Substitutions in a minibinder for an HTH cro/C1-type domain

The binder covers a patch of helices and loops on an HTH cro/C1-type domain-containing protein from Actinomycetes. This surface is rich in arginine, mixed with polar side chains such as glutamine and asparagine.

Target sequence: MPSDPLPAWVLTRRQAVGDAIRAARGRRQLSQEALGELTGLDRKTINRIEQGTHSTLLDHLLLIADALDVPLADLVR

Starting minibinder, 92 residues: GPRRTLEKARDFARRTALRLLRSASPGERAAALARLDRIHDRSVAEMAALRPKSREEEREQTRIRAGDLIDDAFGELDVDVDAIKRELARLL

Predicted starting complex, target first:
Amino acid sequence: MPSDPLPAWVLTRRQAVGDAIRAARGRRQLSQEALGELTGLDRKTINRIEQGTHSTLLDHLLLIADALDVPLADLVR
Amino acid sequence: GPRRTLEKARDFARRTALRLLRSASPGERAAALARLDRIHDRSVAEMAALRPKSREEEREQTRIRAGDLIDDAFGELDVDVDAIKRELARLL
Repeated sequence: MPSDPLPAWVLTRRQAVGDAIRAARGRRQLSQEALGELTGLDRKTINRIEQGTHSTLLDHLLLIADALDVPLADLVR
Repeated sequence: GPRRTLEKARDFARRTALRLLRSASPGERAAALARLDRIHDRSVAEMAALRPKSREEEREQTRIRAGDLIDDAFGELDVDVDAIKRELARLL
């Protein structure tokens, strides 16, 4: 993590990415635990990603997009 | 119905949060409860947006939303979230 606080626009975009993931998961009728099983990520990690509270690894976004069968571009617009 | 189930989940989460925060300041407890109210409001809105096609689908979506509420409320804490979910399930 950078030593300086992130700009507000970055935090806002991170939360929007999390919201898009949560909406896509809801449309697939998956619990966070179920998405974790499909991606190999634990439930706590899925929850953090959806809430946008931590910097998310690119690899995690790729696994999630694949599991939800959506282009990554749709999650990060 | 789904709204009542989500209200029960919120009320349970509030009791659980107050138990976990018994040594915290009144301000910290109030902030935690306000956060739970926001989590609950989101869960209600998400359930309303899902448009279940059957009573069975509605029950499953409601269970998922109630579980999400617990994950949102307690998932970042060093607590046994699965135990909390099992306790909630007995109340629903």

The binder's third helix makes most of the contacts, with help from the second and fourth helices and nearby loops. They face the target's Arg22, Arg25, Arg43, Asn47 and Arg48, along with a loop carrying Gln29 and Leu30. All structures and outcomes here are computed predictions, untested by experiment. Each variant is compared with the parent sequence, meaning the best design up to that point, and every substitution is in the binder.

1. Arg42 to Asp with Asp72 to Thr is predicted to destabilize the complex. Arg42, in the second helix, sits near the like charge of target Arg22, while Asp72, in the third, forms a salt bridge with that arginine and a hydrogen bond to target Asn47. The variant cannot be placed reliably on the target, but losing the Asp72 contacts may outweigh any relief of repulsion.

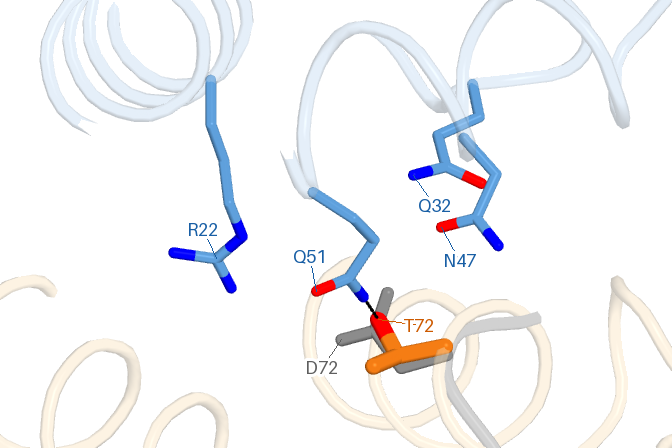
Asp72 to Thr, with the old side chain gray, the new one orange, and target Arg22, Gln32, Asn47 and Gln51 blue. In every panel, a dashed line is a polar contact in that particular model; only those that persist from model to model count as bonds in the text.

2. Asp71 to Leu and Asp72 to Gly together are predicted to destabilize the complex. In the parent sequence, Asp71 rests against target Gln32 and pairs with target Arg43. Neither replacement can form a salt bridge, and glycine tends to loosen helices, though no dependable binding geometry emerges to confirm either explanation.

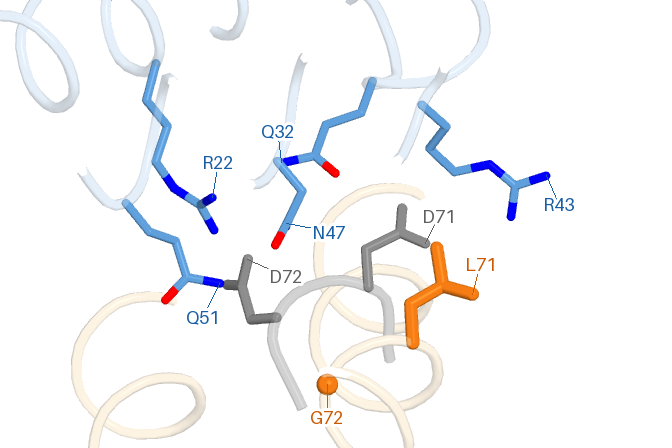
Asp71 to Leu and Asp72 to Gly, overlaid on the parent's pose, with target Arg22, Gln32, Arg43 and Asn47.

3. Changing Asp68 to Leu and Glu76 to Ile is predicted to be destabilizing. Asp68 reaches from the third helix to target Arg22 and Arg25, and Glu76, in the following loop, lies against target Arg48. The variant's placement is uncertain, but hydrocarbon side chains would leave these positive charges less well compensated.

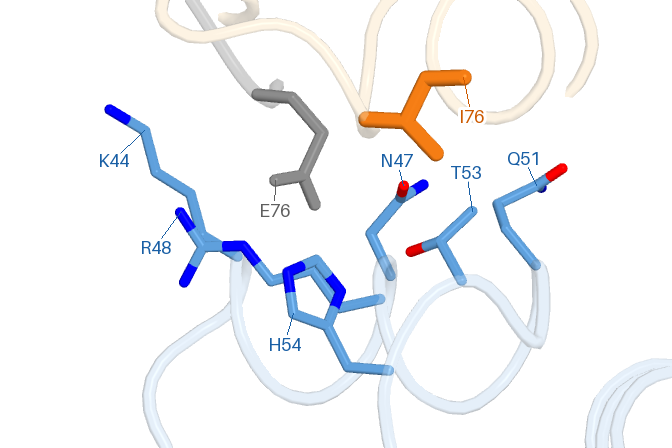
Glu76 to Ile beside target Lys44, Asn47, Arg48 and Gln51.

4. Arg65 to Glu with Asp68 to Tyr is predicted to destabilize the complex. Arg65 lies close to target Arg22 and Arg25, so an acid there should ease repulsion. However, a bulky, neutral tyrosine cannot reproduce the salt bridges of Asp68, which may matter more. No trustworthy arrangement is found.

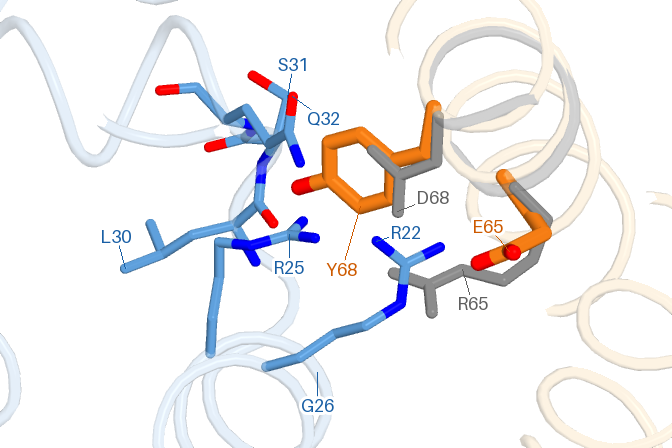
Arg65 to Glu and Asp68 to Tyr, superimposed on the parent's pose, near target Arg22 and Arg25.

5. For Asp72 to Gly with Asp82 to Asn, the prediction is a destabilized complex. Asp72 pairs with target Arg22, and Asp82, in the fourth helix, with target Arg43. Removing these charges plausibly weakens separate parts of the interface, and the binder's position becomes unclear.

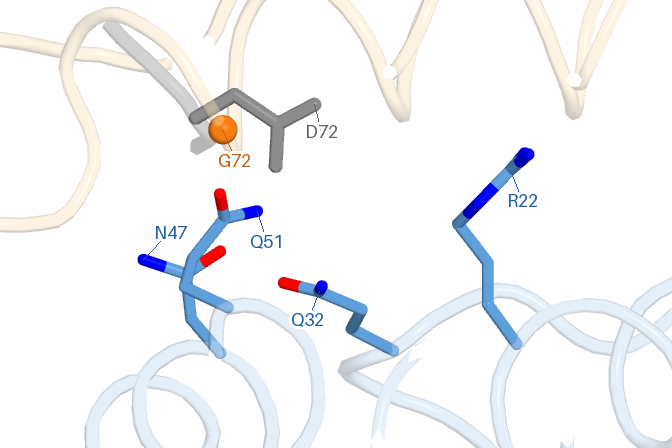
Asp72 to Gly with target Arg22, Gln32, Asn47 and Gln51.

6. Gly75 to Trp with Glu76 to Gln is predicted to leave stability about the same. The loop glycine only grazes target Lys44, whereas tryptophan lies across target Lys44, Asn47, Arg48 and Gln51 and hydrogen-bonds to Asn47. Gln76 loses the contact with Arg48, so gain and loss may cancel. Neither substitution is kept.

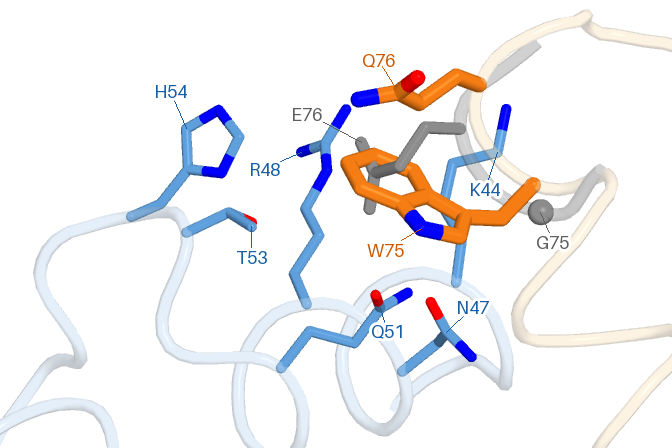
Gly75 to Trp and Glu76 to Gln near target Lys44, Asn47, Arg48 and Gln51.

7. Asp68 to Glu and Asp72 to Pro are predicted to destabilize the complex. Glutamate retains the charge facing target Arg22 and Arg25, with a longer reach. Proline removes an acid and can distort a helix, making it the likelier cause, but the variant has no reliable structure on the target and the effects cannot be separated.

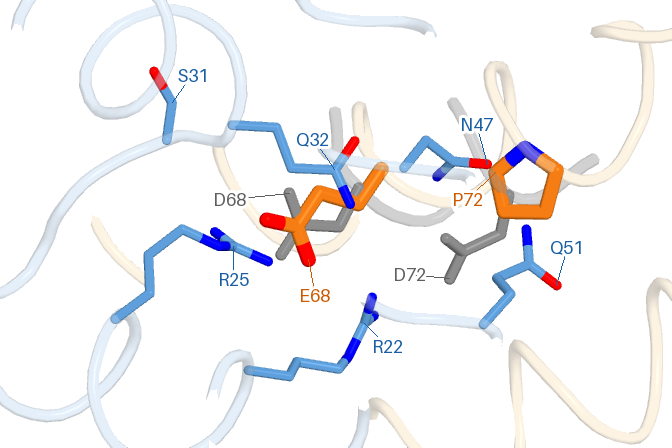
Asp68 to Glu and Asp72 to Pro, laid onto the parent's pose, with target Arg22, Arg25 and Asn47.

8. Gly1 to Ser with Glu56 to Ala has little predicted effect on stability. Neither the chain's first residue nor this third-helix position touches the target consistently, before or after. Elsewhere, binder Glu76 gains a salt bridge to target Arg48, and binder Glu57 loses its hydrogen bond to target Gln29. The parent sequence stays.

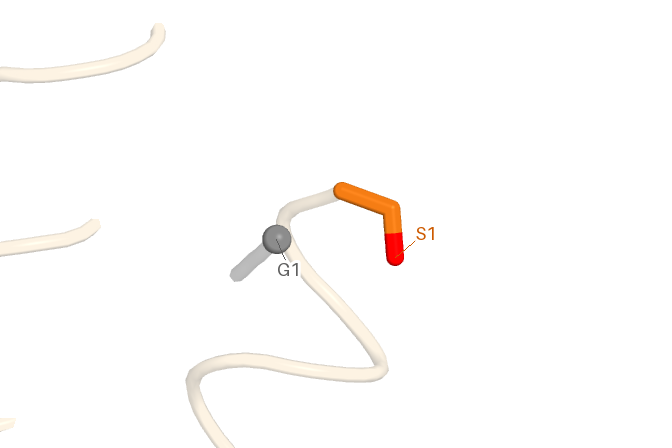
Gly1 to Ser, with no target residue near enough to draw.

9. Arg65 to Ala with Asp71 to Thr is predicted to destabilize the complex. Alanine removes a positive charge near target Arg22 and Arg25, while threonine gives up the salt bridge to target Arg43. Threonine also branches close to the backbone and may suit this helix poorly, although the bound geometry is too uncertain to tell.

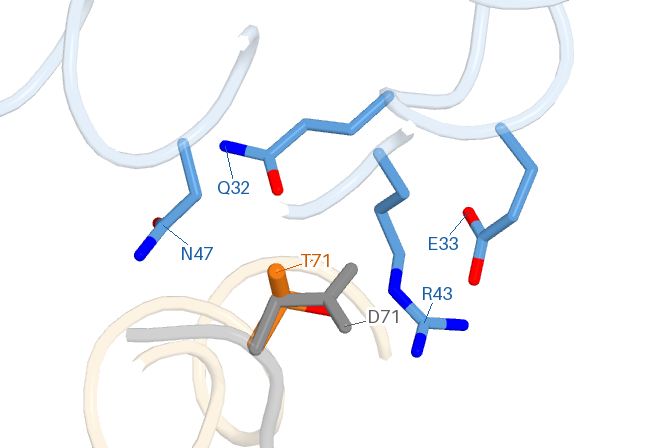
Asp71 to Thr among target Gln32, Glu33, Arg43 and Asn47.

10. With Glu56 to Ala and Glu76 to Asp, predicted stability is essentially unchanged. Position 56 still makes no lasting contact. The shorter Asp76 stays against target Arg48 and forms a salt bridge with it, yet brings no clear advantage here, so the pair is not carried forward.

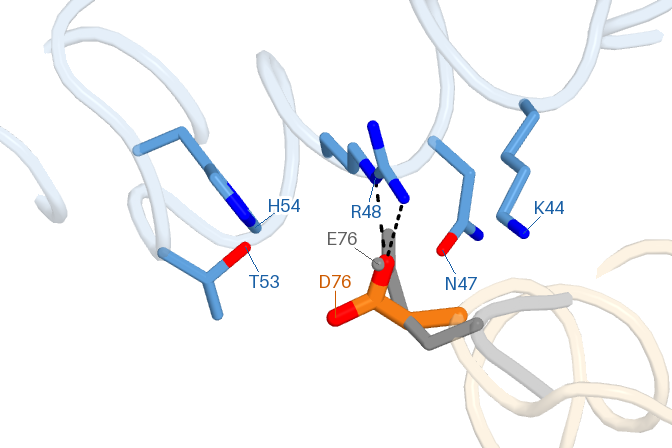
Glu76 to Asp near target Lys44, Asn47 and Arg48.

11. Glu46 to Gln with Asp72 to Leu is predicted to be destabilizing. Both original acids pair with target Arg22, from the second and third helices respectively. Neutralizing them probably leaves that arginine poorly matched, and the variant finds no well-defined position on the target.

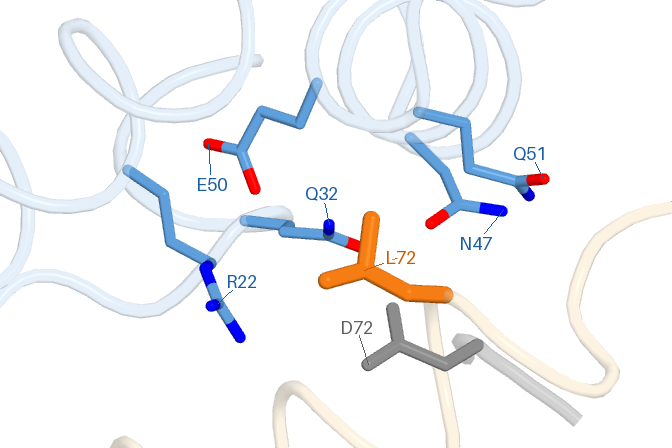
Asp72 to Leu with target Arg22, Gln32, Asn47 and Gln51.

12. Asp68 to Asn and Glu76 to Tyr are predicted to destabilize the complex. Asparagine keeps roughly the shape of Asp68 without the charge that attracts target Arg22 and Arg25. This hints that charge matters there, but the tyrosine replacing an acid beside target Arg48 could also contribute, and the binding mode is unresolved.

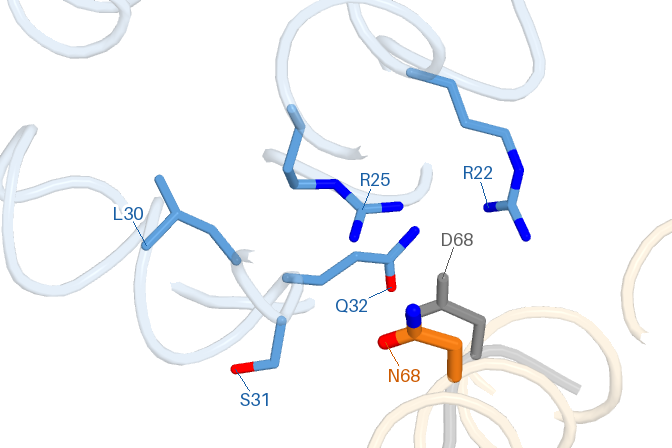
Asp68 to Asn beside target Arg22, Arg25 and Gln32.

13. Asp71 to Asn with Gly75 to Leu is predicted to stabilize the complex. Asn71 gives up the salt bridge to target Arg43 but stays against it, hydrogen-bonds to target Gln32 and makes a backbone hydrogen bond with target Asn47. Leu75 covers target Lys44, Asn47 and Arg48; the long stems of lysine and arginine can accommodate a nonpolar neighbour. Binder Asp72 also gains a hydrogen bond to target Gln51, while binder Glu76 and Lys85 form salt bridges with target Arg48 and Glu33, respectively. Either substitution could be responsible, and both enter the parent sequence.

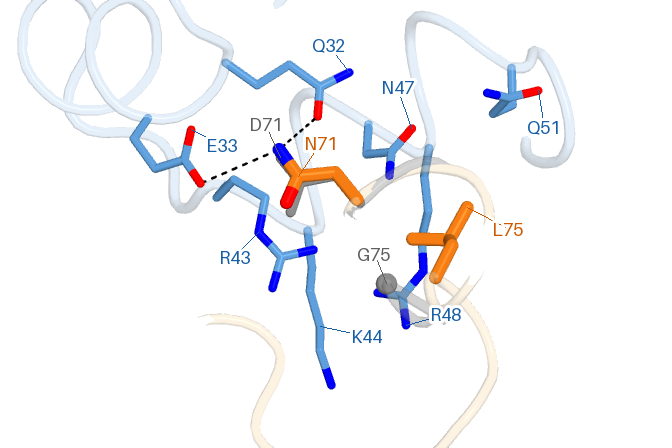
Asp71 to Asn and Gly75 to Leu with target Gln32, Arg43, Lys44, Asn47 and Arg48.

14. Ile64 to Leu with Lys85 to Ile is predicted to destabilize the complex greatly. Ile64, in the third helix, nestles against target Gln29 and Leu30, where leucine's different branching may fit less well. Ile85, in the fourth, cannot keep the salt bridge to target Glu33. With no credible placement for the variant, the size of the loss remains unexplained.

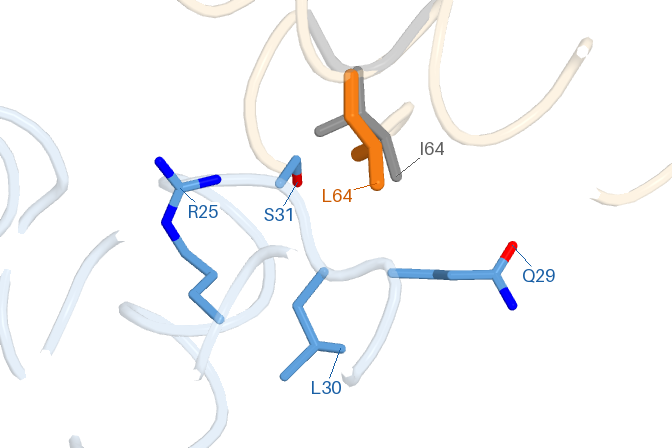
Ile64 to Leu, overlaid on the parent's pose, near target Arg25, Gln29, Leu30 and Ser31.

15. Glu76 to Asp and Val81 to Glu together are predicted to stabilize the complex. Val81, in the fourth helix, rests on target Arg43, and glutamate turns this contact into a salt bridge. Asp76 meanwhile loses the pairing with target Arg48. The new bridge may account for the gain, but it is not tested alone. Both substitutions are carried forward.

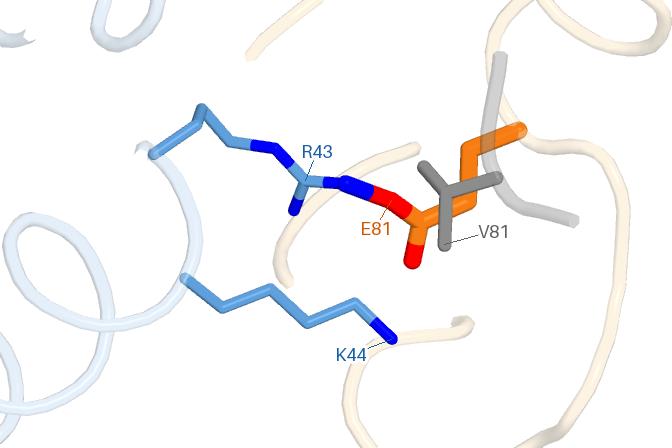
Val81 to Glu beside target Arg43 and Lys44.

16. Glu81 to Val with Lys85 to His is predicted to stabilize the complex. The restored valine gives up the bridge to target Arg43. Histidine, usually neutral, loses lysine's bridge to target Glu33 but also its repulsion with Arg43, and only brushes these residues. Elsewhere, binder Asp76 pairs with target Arg48, and binder Leu75 and Asp72 settle against target Arg43 and Gln51, respectively, while binder Asn71 loses its Arg43 and Asn47 contacts. Reduced repulsion and these adjustments may outweigh the lost bridges. This becomes the parent sequence.

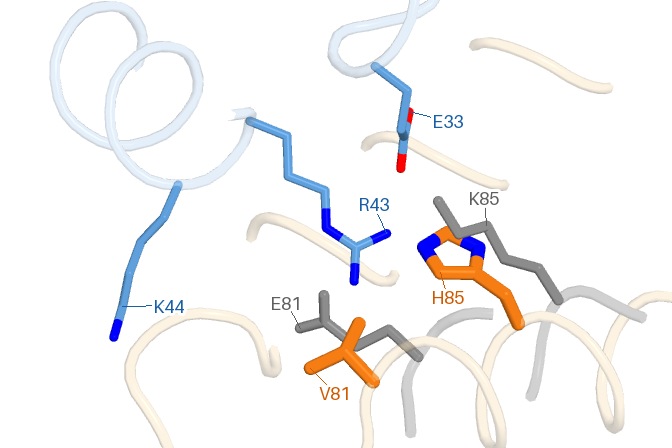
Glu81 to Val and Lys85 to His with target Glu33, Arg43 and Lys44.

17. Asp76 to Asn with Val81 to Gln is predicted to destabilize the complex severely. Asn76 loses the salt bridge to target Arg48, and Gln81 merely skims target Arg43 and Lys44. Binder Leu75 shifts from Arg43 to Arg48, and binder Asp72 no longer rests on target Gln51. The missing charge may contribute, but a neutral residue at 76 is tolerated alongside Trp75 in variant 6, so its importance probably depends on its neighbours.

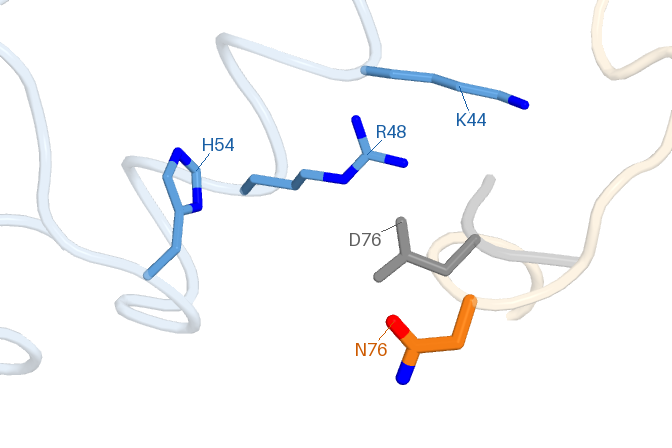
Asp76 to Asn near target Lys44, Arg48 and His54.

The best design is variant 16, predicted to form a far more stable complex than the starting sequence, with a confidently modelled interface. It carries Asp71 to Asn, Gly75 to Leu, Glu76 to Asp and Lys85 to His.

Final sequence: GPRRTLEKARDFARRTALRLLRSASPGERAAALARLDRIHDRSVAEMAALRPKSREEEREQTRIRAGDLINDAFLDLDVDVDAIHRELARLL

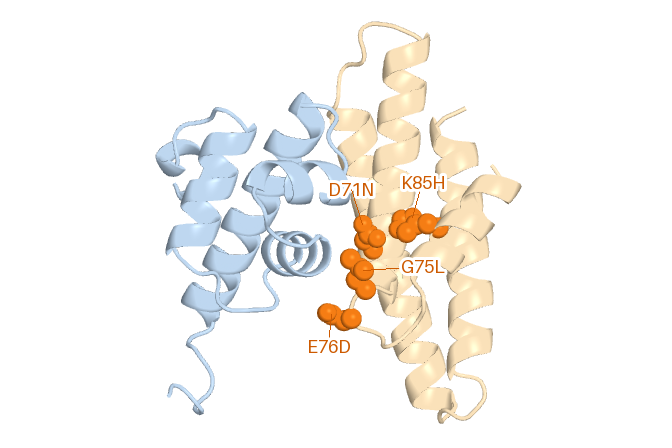
The whole final complex, with the target pale blue, the binder pale orange and the side chains that differ from the start as orange spheres.

The predictions favor a binder that meets this target's arginines with well-placed acids: binder Asp68 at target Arg25, Asp72 at Arg22, Asp76 at Arg48 and Asp82 at Arg43, with Glu46 also beside Arg22. Around them, they favor the combination of a hydrogen-bonding asparagine at 71, facing target Gln32 and Glu33, and a leucine at 75, covering target Arg43 and Asn47. The best design also keeps Ile64 against the target's loop and pairs valine at 81 with histidine at 85.

They disfavor replacing binder Asp68 or Asp72, since every variant that does so fares worse, even when a repelling arginine is removed alongside. Leu64 with Ile85, and Asn76 with Gln81, are the combinations most strongly disfavored. Because the substitutions come in pairs, preferences at single positions remain inferences, and an added salt bridge or a larger side chain does not by itself ensure a gain in predicted stability.